The target is an acetyltransferase from Alphaproteobacteria.

Target sequence: MPIYALDGHKPEFDDRETNWIAPDATLIGRIRLGKGAGIWFGAVLRGDNEPIVIGADTNVQEHTVMHTDMGYPLTIGEGCTIGHRAMLHGCTIGNNSLIGIGAIVLNGARIGRNSLVGAGALVTEGKEFPDNSLIVGAPARAVRVLDEAAIEKLKASALHYVDNGARFRRGLEIV

Starting nanobody, numbered sequentially along the chain: DVQLQASGGGSVQAGGSLRLSCVASQNVYDFFWMGWYRQVPGSQRERVALIIDDFKDYAGSVEGRFTISRDNAKNSIYLQMNNLKPEDSAVYYCRAPLFSGYWGQGTQVTVSS

Folding the sequences together gives this model.
Amino acid sequence: MPIYALDGHKPEFDDRETNWIAPDATLIGRIRLGKGAGIWFGAVLRGDNEPIVIGADTNVQEHTVMHTDMGYPLTIGEGCTIGHRAMLHGCTIGNNSLIGIGAIVLNGARIGRNSLVGAGALVTEGKEFPDNSLIVGAPARAVRVLDEAAIEKLKASALHYVDNGARFRRGLEIV
Amino acid sequence: DVQLQASGGGSVQAGGSLRLSCVASQNVYDFFWMGWYRQVPGSQRERVALIIDDFKDYAGSVEGRFTISRDNAKNSIYLQMNNLKPEDSAVYYCRAPLFSGYWGQGTQVTVSS
């Protein structure tokens, strides 16, 4: 399992026994994982600069890449879903938000709580979106406010991934 | 848009203490993190301290001597700097989740040996 210290800084876990970390996920340096967080296959989290902080019960799906620049820590709240092949660089993601498949979120961008970033969206540097936003396009824009039913689906997605992470932690075997 | 103003710098003898303050100009929803950075003229900026909810991260050179804290009611963070050393002399900046590339004016801290 490629979990690395760099210059004496290593990934830290609030409750490692609750985490699912895929065998080929790569975690380097200044990373903090909250309780129940899951890191899926082929994800690369490079904490060699500003820290990467991931809140409780957040899932980081296959081949997501995370990095930072000086002055731009990467923070993701609790109960988030970070879709396959997302690229997150020095941004801030609010609680219960979903980052769609292949979306790109750049330095200084801020996604509010309970928000959905559509698949393939490009959130440019410094762009800010309020809570409860549906965010789409390249360059991305908010196109409407999500209702309670949509927000509950986002929360349910994250909870599903927590359960699935526990299943993988118990039942995954090399054959 | 969030504007941040750092203050509380000054001159102090080695071993002394200072307390820096940083206030946001407007109510900031969804502040996940705020932090202090510093720069010696001619050098690159470096992270000093970061606060994210209950999590605090410090540069190794200041750990045990500096303490970051937050007052959400006042949209403010503080940096308590104890046992100051000449190498702590720098301009100190505060930051929050926003992009501008602009670091602001900062506040000068000068520690005499």
């Amino acid at each position: 399992m490629p979990i690395y210290a760099l210059d004496g800084h290593k990934p830290e876990f609030d409750d490692r026994e609750t985490n699912w970390i895929a065998p080929d996920a790569t975690l380097i340096g200044r990373i903090r994982l909250g309780k129940g967080a899951g890191i899926w296959f082929g994800a690369v989290l490079r904490g060699d600069n500003e820290p990467i902080v991931i809140g409780a019960d957040t899932n980081v799906q296959e081949h997501t890449v995370m990095h930072t620049d000086m002055g731009y820590p990467l923070t993701i709240g609790e109960g988030c879903t970070i879709g396959h092949r997302a690229m997150l660089h020095g941004c801030t993601i609010g609680n219960n938000s979903l980052i769609g498949i292949g979306a790109i979120v750049l330095n200084g961008a801020r996604i509010g709580r309970n928000s959905l970033v559509g698949a393939g969206a490009l959130v440019t540097e410094g762009k800010e979106f309020p809570d409860n936003s549906l965010i789409v396009g390249a360059p991305a824009r908010a196109v409407r406010v999500l209702d309670e039913a949509a927000i509950e689906k986002l929360k349910a997605s994250a909870l599903h991934y927590v359960d699935n992470g526990a299943r993988f932690r118990r039942g995954l075997e090399i054959v | 848009d969030v504007q941040l103003q750092a203050s509380g710098g000054g001159s102090v003898q080695a071993g002394g203490s200072l307390r820096l303050s940083c206030v946001a100009s407007q109510n900031v929803y969804d502040f996940f993190w705020m932090g202090w950075y510093r720069q010696v003229p001619g050098s690159q900026r470096e992270r000093v301290a970061l606060i994210i909810d209950d999590f605090k991260d410090y540069a190794g050179s200041v750990e045990g001597r500096f303490t970051i804290s937050r007052d959400n009611a006042k949209n403010s963070i503080y940096l308590q700097m104890n046992n100051l050393k000449p190498e702590d002399s720098a301009v100190y900046y505060c930051r929050a989740p926003l992009f501008s590339g602009y670091w602001g004016q900062g506040t000068q801290v000068t520690v005499s040996s």

Every structure and effect described here is computed, not measured in an assay.

What happens if the binder takes Phe55Gln in CDR2 and Phe99Thr in CDR3?

Prediction: The effect is about neutral, and the starting design remains the running best. Gln55 gains a hydrogen bond to target Arg32 but loses the ring's contact with target Val53. Thr99 finds no lasting partner, where phenylalanine lay against target Gly108 and Gly126.

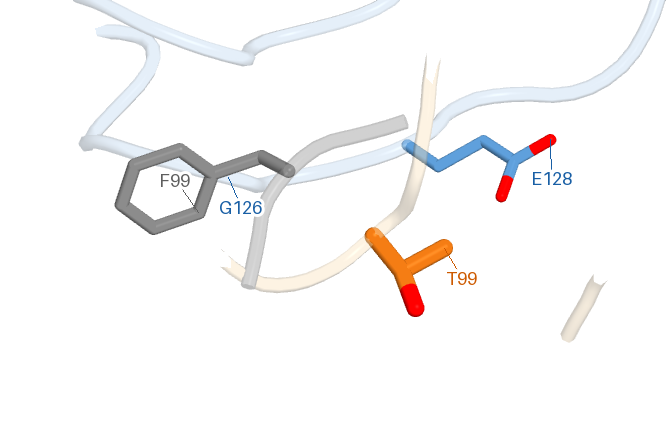
Phe99Thr near target Gly126 and Glu128, with the old binder laid onto the new pose, the old side chain gray, the new one orange and target residues blue. Throughout, dashed lines are the polar contacts of just the one model drawn; the text counts only contacts that most of the models share.

How does the binder fare with Pro97Met and Gly101Ser, both in CDR3?

Prediction: The modelled interface deteriorates sharply. Pro97 only grazes target Thr92 and Arg110, and Gly101 has no regular partner, yet the edited binder cannot be placed reliably. The loop's shape may be at stake.

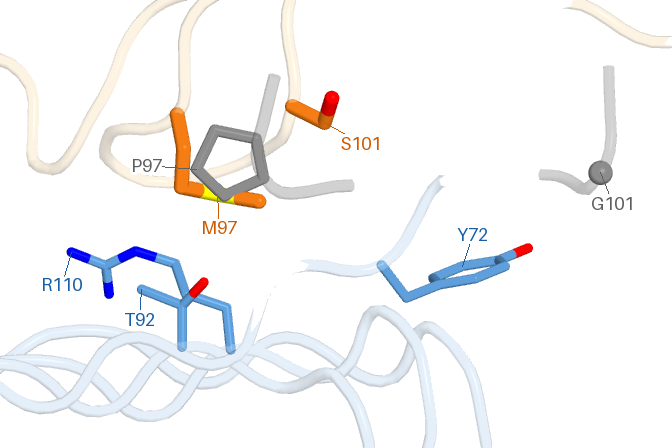
Pro97Met and Gly101Ser, with target Tyr72, Thr92 and Arg110.

What about Phe55Trp in CDR2 with Phe99Pro in CDR3?

Prediction: The effect is positive, and both edits enter the running best. Trp55 keeps the contacts with target Arg32 and Val53, reaches target Pro51 and hydrogen-bonds to target Glu12. Its larger ring carries an NH donor that phenylalanine lacks. Pro99 rests against target Glu128 instead of Gly108 and Gly126. The round does not separate their contributions.

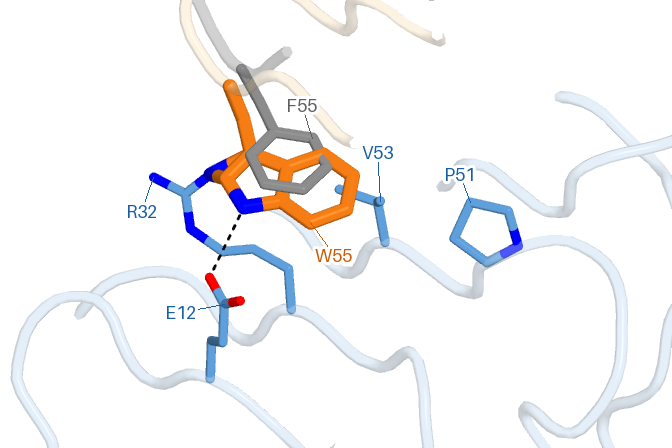
Phe55Trp, with target Glu12, Arg32, Pro51 and Val53.

What follows from Tyr29Thr in CDR1 and Pro97Gly in CDR3?

Prediction: The pair is predicted to destabilize the complex. Binder position 29 has no lasting target contact either way, and Gly97 loses proline's light touch on target Thr92 and Arg110. Exchanging a rigid residue for a flexible one may loosen CDR3, though either edit could be responsible.

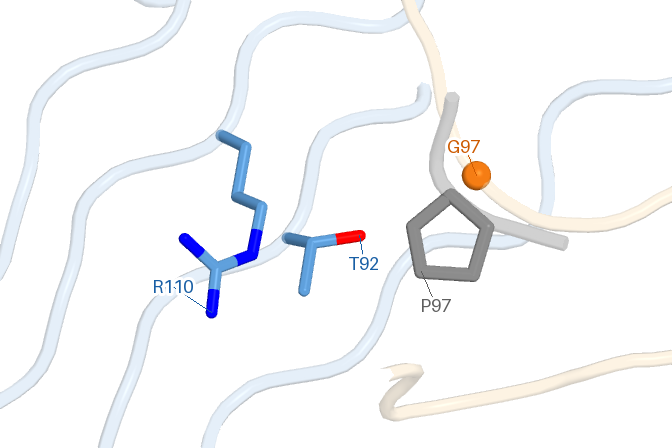
Pro97Gly, with target Thr92 and Arg110.

What does the CDR3 edit Gly101Asn do?

Prediction: The modelled interface deteriorates. Asn101 hydrogen-bonds to target Tyr72, which glycine only brushed, and binder Phe32 gains contacts with target Thr75, Ile76 and Gly77. These gains do not explain the decline.

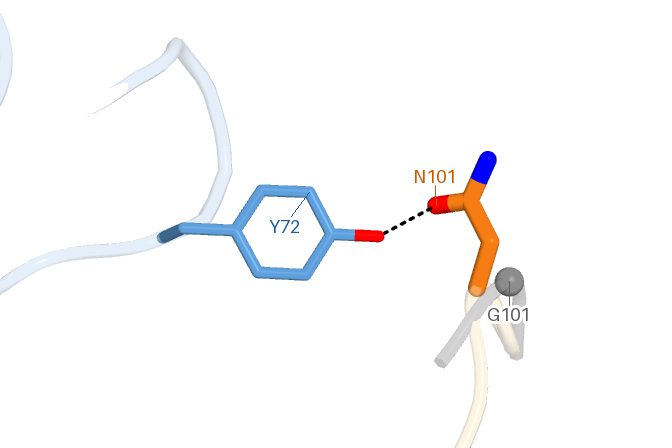
Gly101Asn, with target Tyr72.

And Pro97Thr, by itself in CDR3?

Prediction: The effect is strongly negative. Proline's contact with target Thr92 and Arg110 is faint, but with threonine the binder has no reliable placement. Since this edit stands alone, position 97 itself matters, plausibly because proline's ring restrains the loop's backbone.

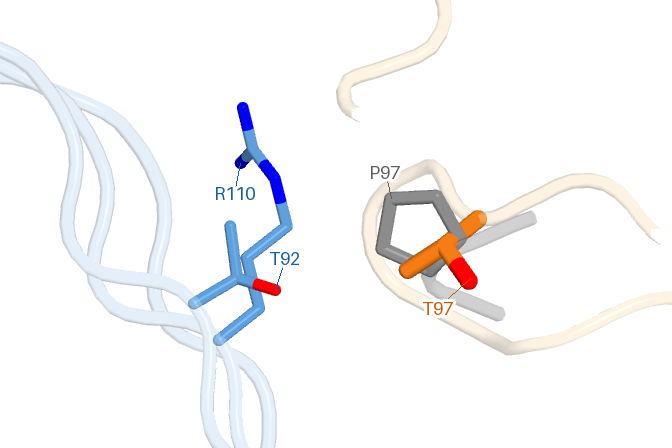
Pro97Thr, with target Thr92 and Arg110.

How does the complex respond to Leu50His and Tyr58Phe in CDR2?

Prediction: These edits are expected to destabilize it. Leu50 lies against target Pro51 and Pro73. His50 loses the latter and hydrogen-bonds to target Glu50, while binder Arg47 loses its salt bridge to that glutamate and its contact with target Pro51. Binder residue 58 just skims target Arg30 in both forms. A polar ring may suit the two prolines poorly and compete with the arginine, though the edit is not isolated.

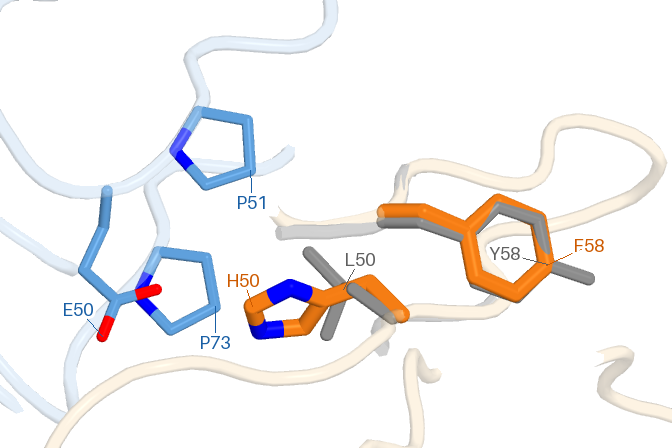
Leu50His and Tyr58Phe, with target Glu50, Pro51 and Pro73.

What comes of Phe32Ile in CDR1?

Prediction: Little changes, and the running best keeps Phe32. The ring touches target Thr92 and Gly94, whereas isoleucine meets target Thr75. One nonpolar contact seems to stand in for another.

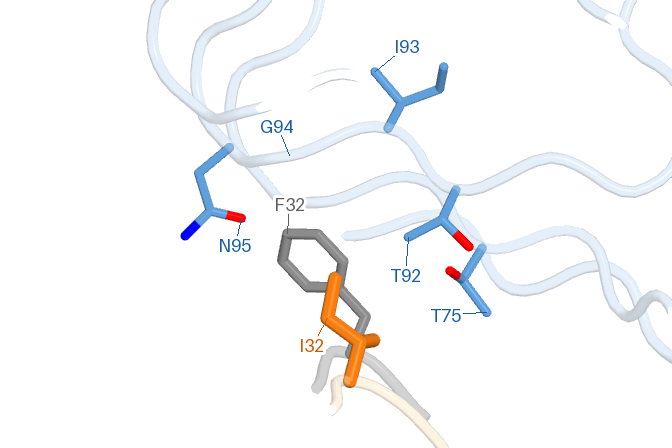
Phe32Ile, with target Thr75, Thr92, Ile93, Gly94 and Asn95.

What if CDR2 takes Ile52Val?

Prediction: The edit is predicted to stabilize the complex and joins the running best. Valine, one carbon smaller, sits against the same target strand residues, Val53 and Thr75, and binder Asp57 now reaches target Pro51. The shorter side chain may let CDR2 settle closer.

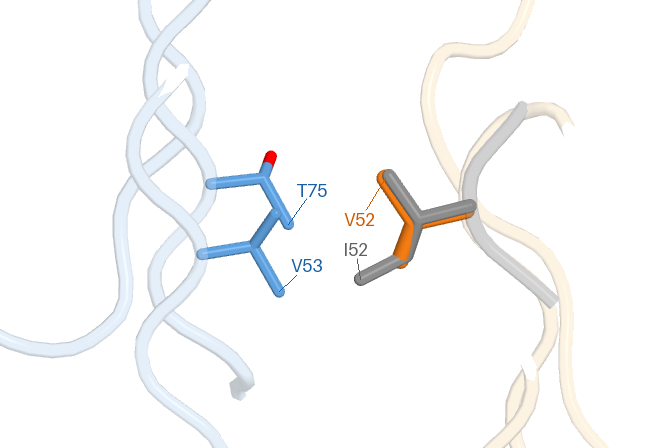
Ile52Val, with target Val53 and Thr75.

Where does Pro99His in CDR3 lead?

Prediction: The modelled interface holds about level, so the edit is not kept. His99 makes a backbone hydrogen bond with target Glu128, which proline hardly reached, but binder Ser100 loses its hydrogen bond to target Tyr72. Gain and loss may cancel.

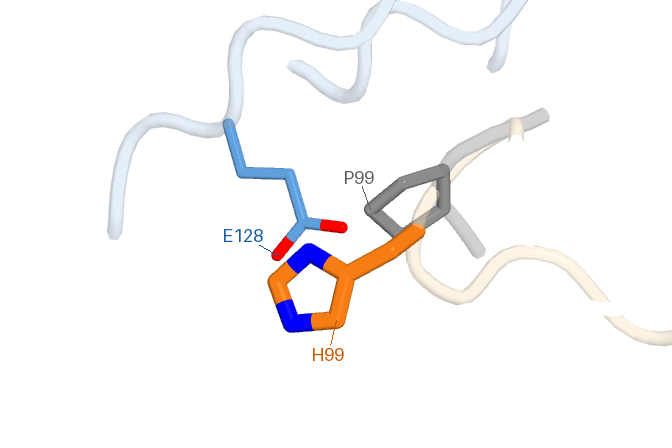
Pro99His, with target Glu128.

What happens when Pro99His comes with Gly101Leu in the same loop?

Prediction: The modelled interface improves, and both edits pass into the running best. Where glycine had no lasting partner, Leu101 nestles against target Tyr72, Glu125 and Gly126. His99 again bonds with target Glu128, and binder Ser100 leaves target Tyr72 to hydrogen-bond to the backbone of target Gly108. Because Pro99His alone is neutral, leucine appears to make the difference. The contrast with asparagine suggests that this patch favors nonpolar packing.

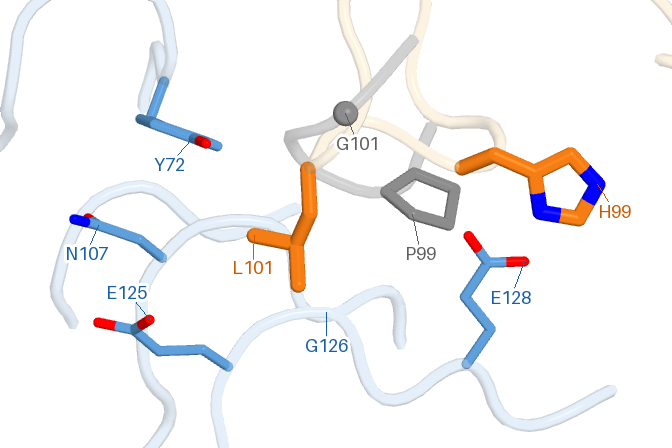
Gly101Leu and Pro99His, with target Tyr72, Asn107, Glu125, Gly126 and Glu128.

What about Leu50Ile in CDR2 together with Leu101Gly in CDR3?

Prediction: The effect is negative. Ile50 still meets target Pro51 and Pro73, but Gly101 retains only a trace of contact with target Tyr72. Binder Asp57 and Arg95 also stop packing against target Pro51 and Gly71, respectively. Losing Leu101 is a likely cause, although isoleucine's different branching may contribute.

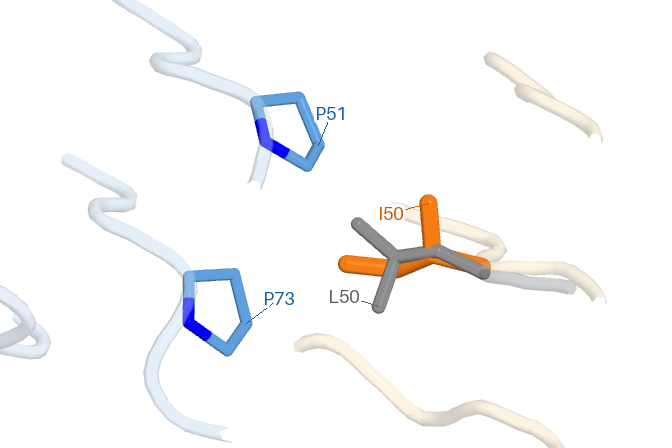
Leu50Ile, with target Pro51 and Pro73.

How do Val28Ile in CDR1 and Pro97Arg in CDR3 fare?

Prediction: Together they are predicted to destabilize the complex. Binder residue 28 has no regular target partner before or after. In the running best, Pro97 rests on target Thr92 and makes a backbone hydrogen bond with target Arg110. Arg97 touches both, hydrogen-bonds to the target backbone at Gly108 and Ala109, and forms a salt bridge with target Glu128.

However, binder Trp33 loses its hydrogen bond to target Thr92, and binder Tyr37 and Arg45 lose contact with target Met70. Accommodating the long arginine may cost more than its bonds return.

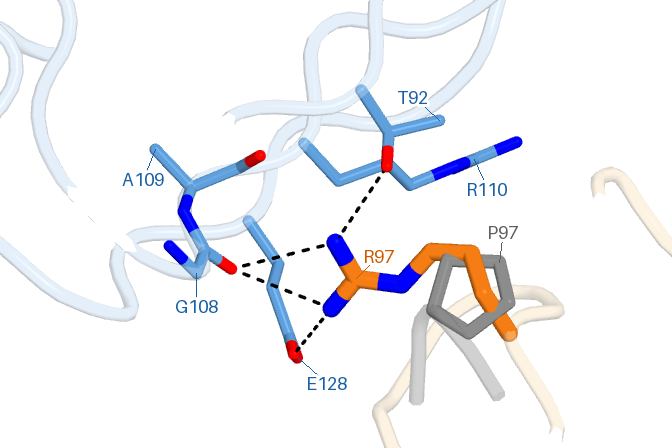
Pro97Arg, with target Thr92, Gly108, Ala109, Arg110 and Glu128.

What if Pro97Arg is paired with Ser100Gly, also in CDR3?

Prediction: The modelled interface deteriorates severely. Arg97 again pairs with target Glu128 but sits close to the positive charge of target Arg110, and the same losses at target Thr92 and Met70 recur. Gly100 also gives up serine's hydrogen bond to target Gly108. Repulsion and a looser loop could both deepen the decline.

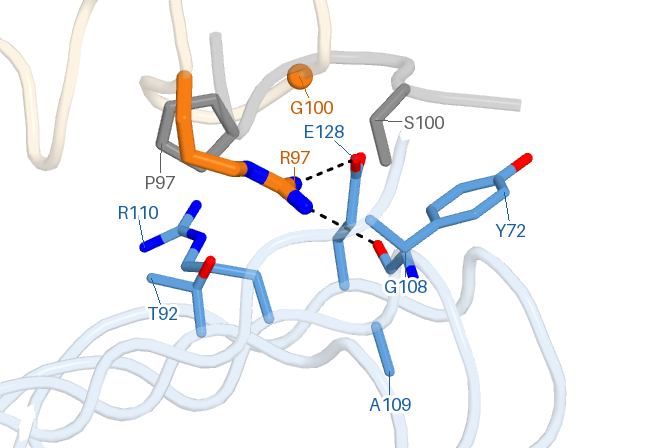
Pro97Arg and Ser100Gly, with target Tyr72, Thr92, Gly108, Ala109, Arg110 and Glu128.

And Pro97Arg with Phe32Ala in CDR1?

Prediction: The effect is roughly neutral, and the running best stands. Ala32 keeps little of the ring's contact with target Thr92, to which Arg97 now hydrogen-bonds, alongside its links to target Gly108, Ala109 and Glu128. Binder His99 and Ser100 switch their hydrogen bonds to target Arg110 and Glu128, respectively. Binder Trp33 and Tyr37 keep their contacts, though Arg45 still loses its own. Alanine may make room for the arginine.

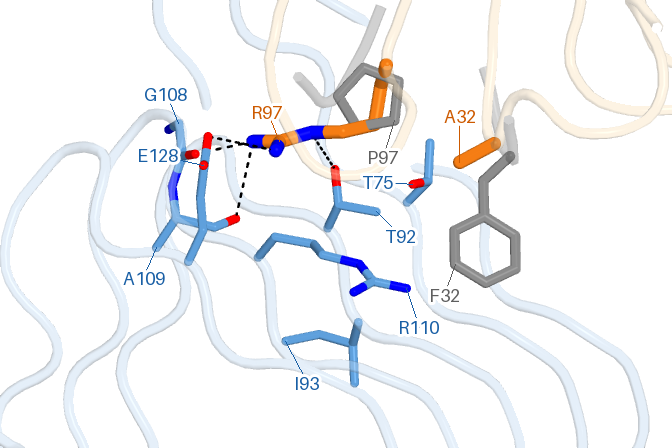
Pro97Arg and Phe32Ala, with target Thr75, Thr92, Gly108, Ala109, Arg110 and Glu128.

The overall best design carries Ile52Val, Phe55Trp, Phe99His and Gly101Leu, and its modelled interface is far better than the starting one.

Final sequence: DVQLQASGGGSVQAGGSLRLSCVASQNVYDFFWMGWYRQVPGSQRERVALIVDDWKDYAGSVEGRFTISRDNAKNSIYLQMNNLKPEDSAVYYCRAPLHSLYWGQGTQVTVSS

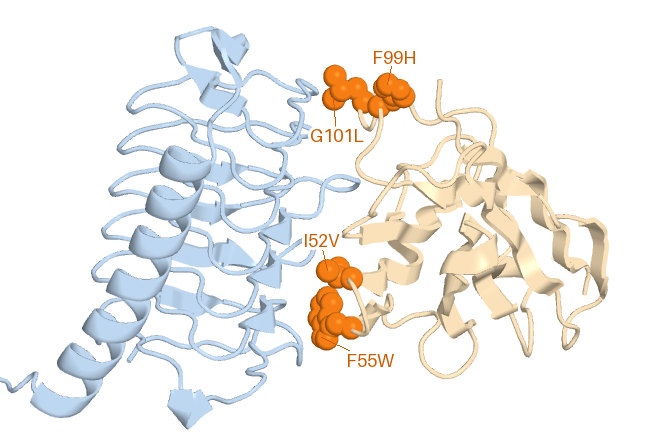
The whole final complex, with the target pale blue, the binder pale orange and side chains that differ from the start as orange spheres.

So what does this target want from a binder? In CDR2, the predictions favor leucine at 50 against target Pro51 and Pro73, a compact valine at 52 against target Val53 and Thr75, and probably a large aromatic donor at 55 that reaches target Glu12. In CDR3, they favor proline at 97 and a nonpolar leucine at 101 beside target Tyr72, with Ser100 bonding to the target backbone. Binder positions 32 and 99 appear more tolerant.

Several unedited binder residues also carry the modelled interface. Trp33, Tyr37 and Trp103 lay aromatic rings along the target stretch from Met70 to Thr75, and Arg95 hydrogen-bonds to the backbone of target Gly71. Binder Arg47 and Asp57 form salt bridges with target Glu50 and Arg30, respectively.

The predictions argue against replacing binder Pro97, which at best breaks even, against asparagine at 101, and less certainly against histidine at 50 or glycine at 100 and 101. They give little reason to add polar bonds at the expense of contacts the binder already makes.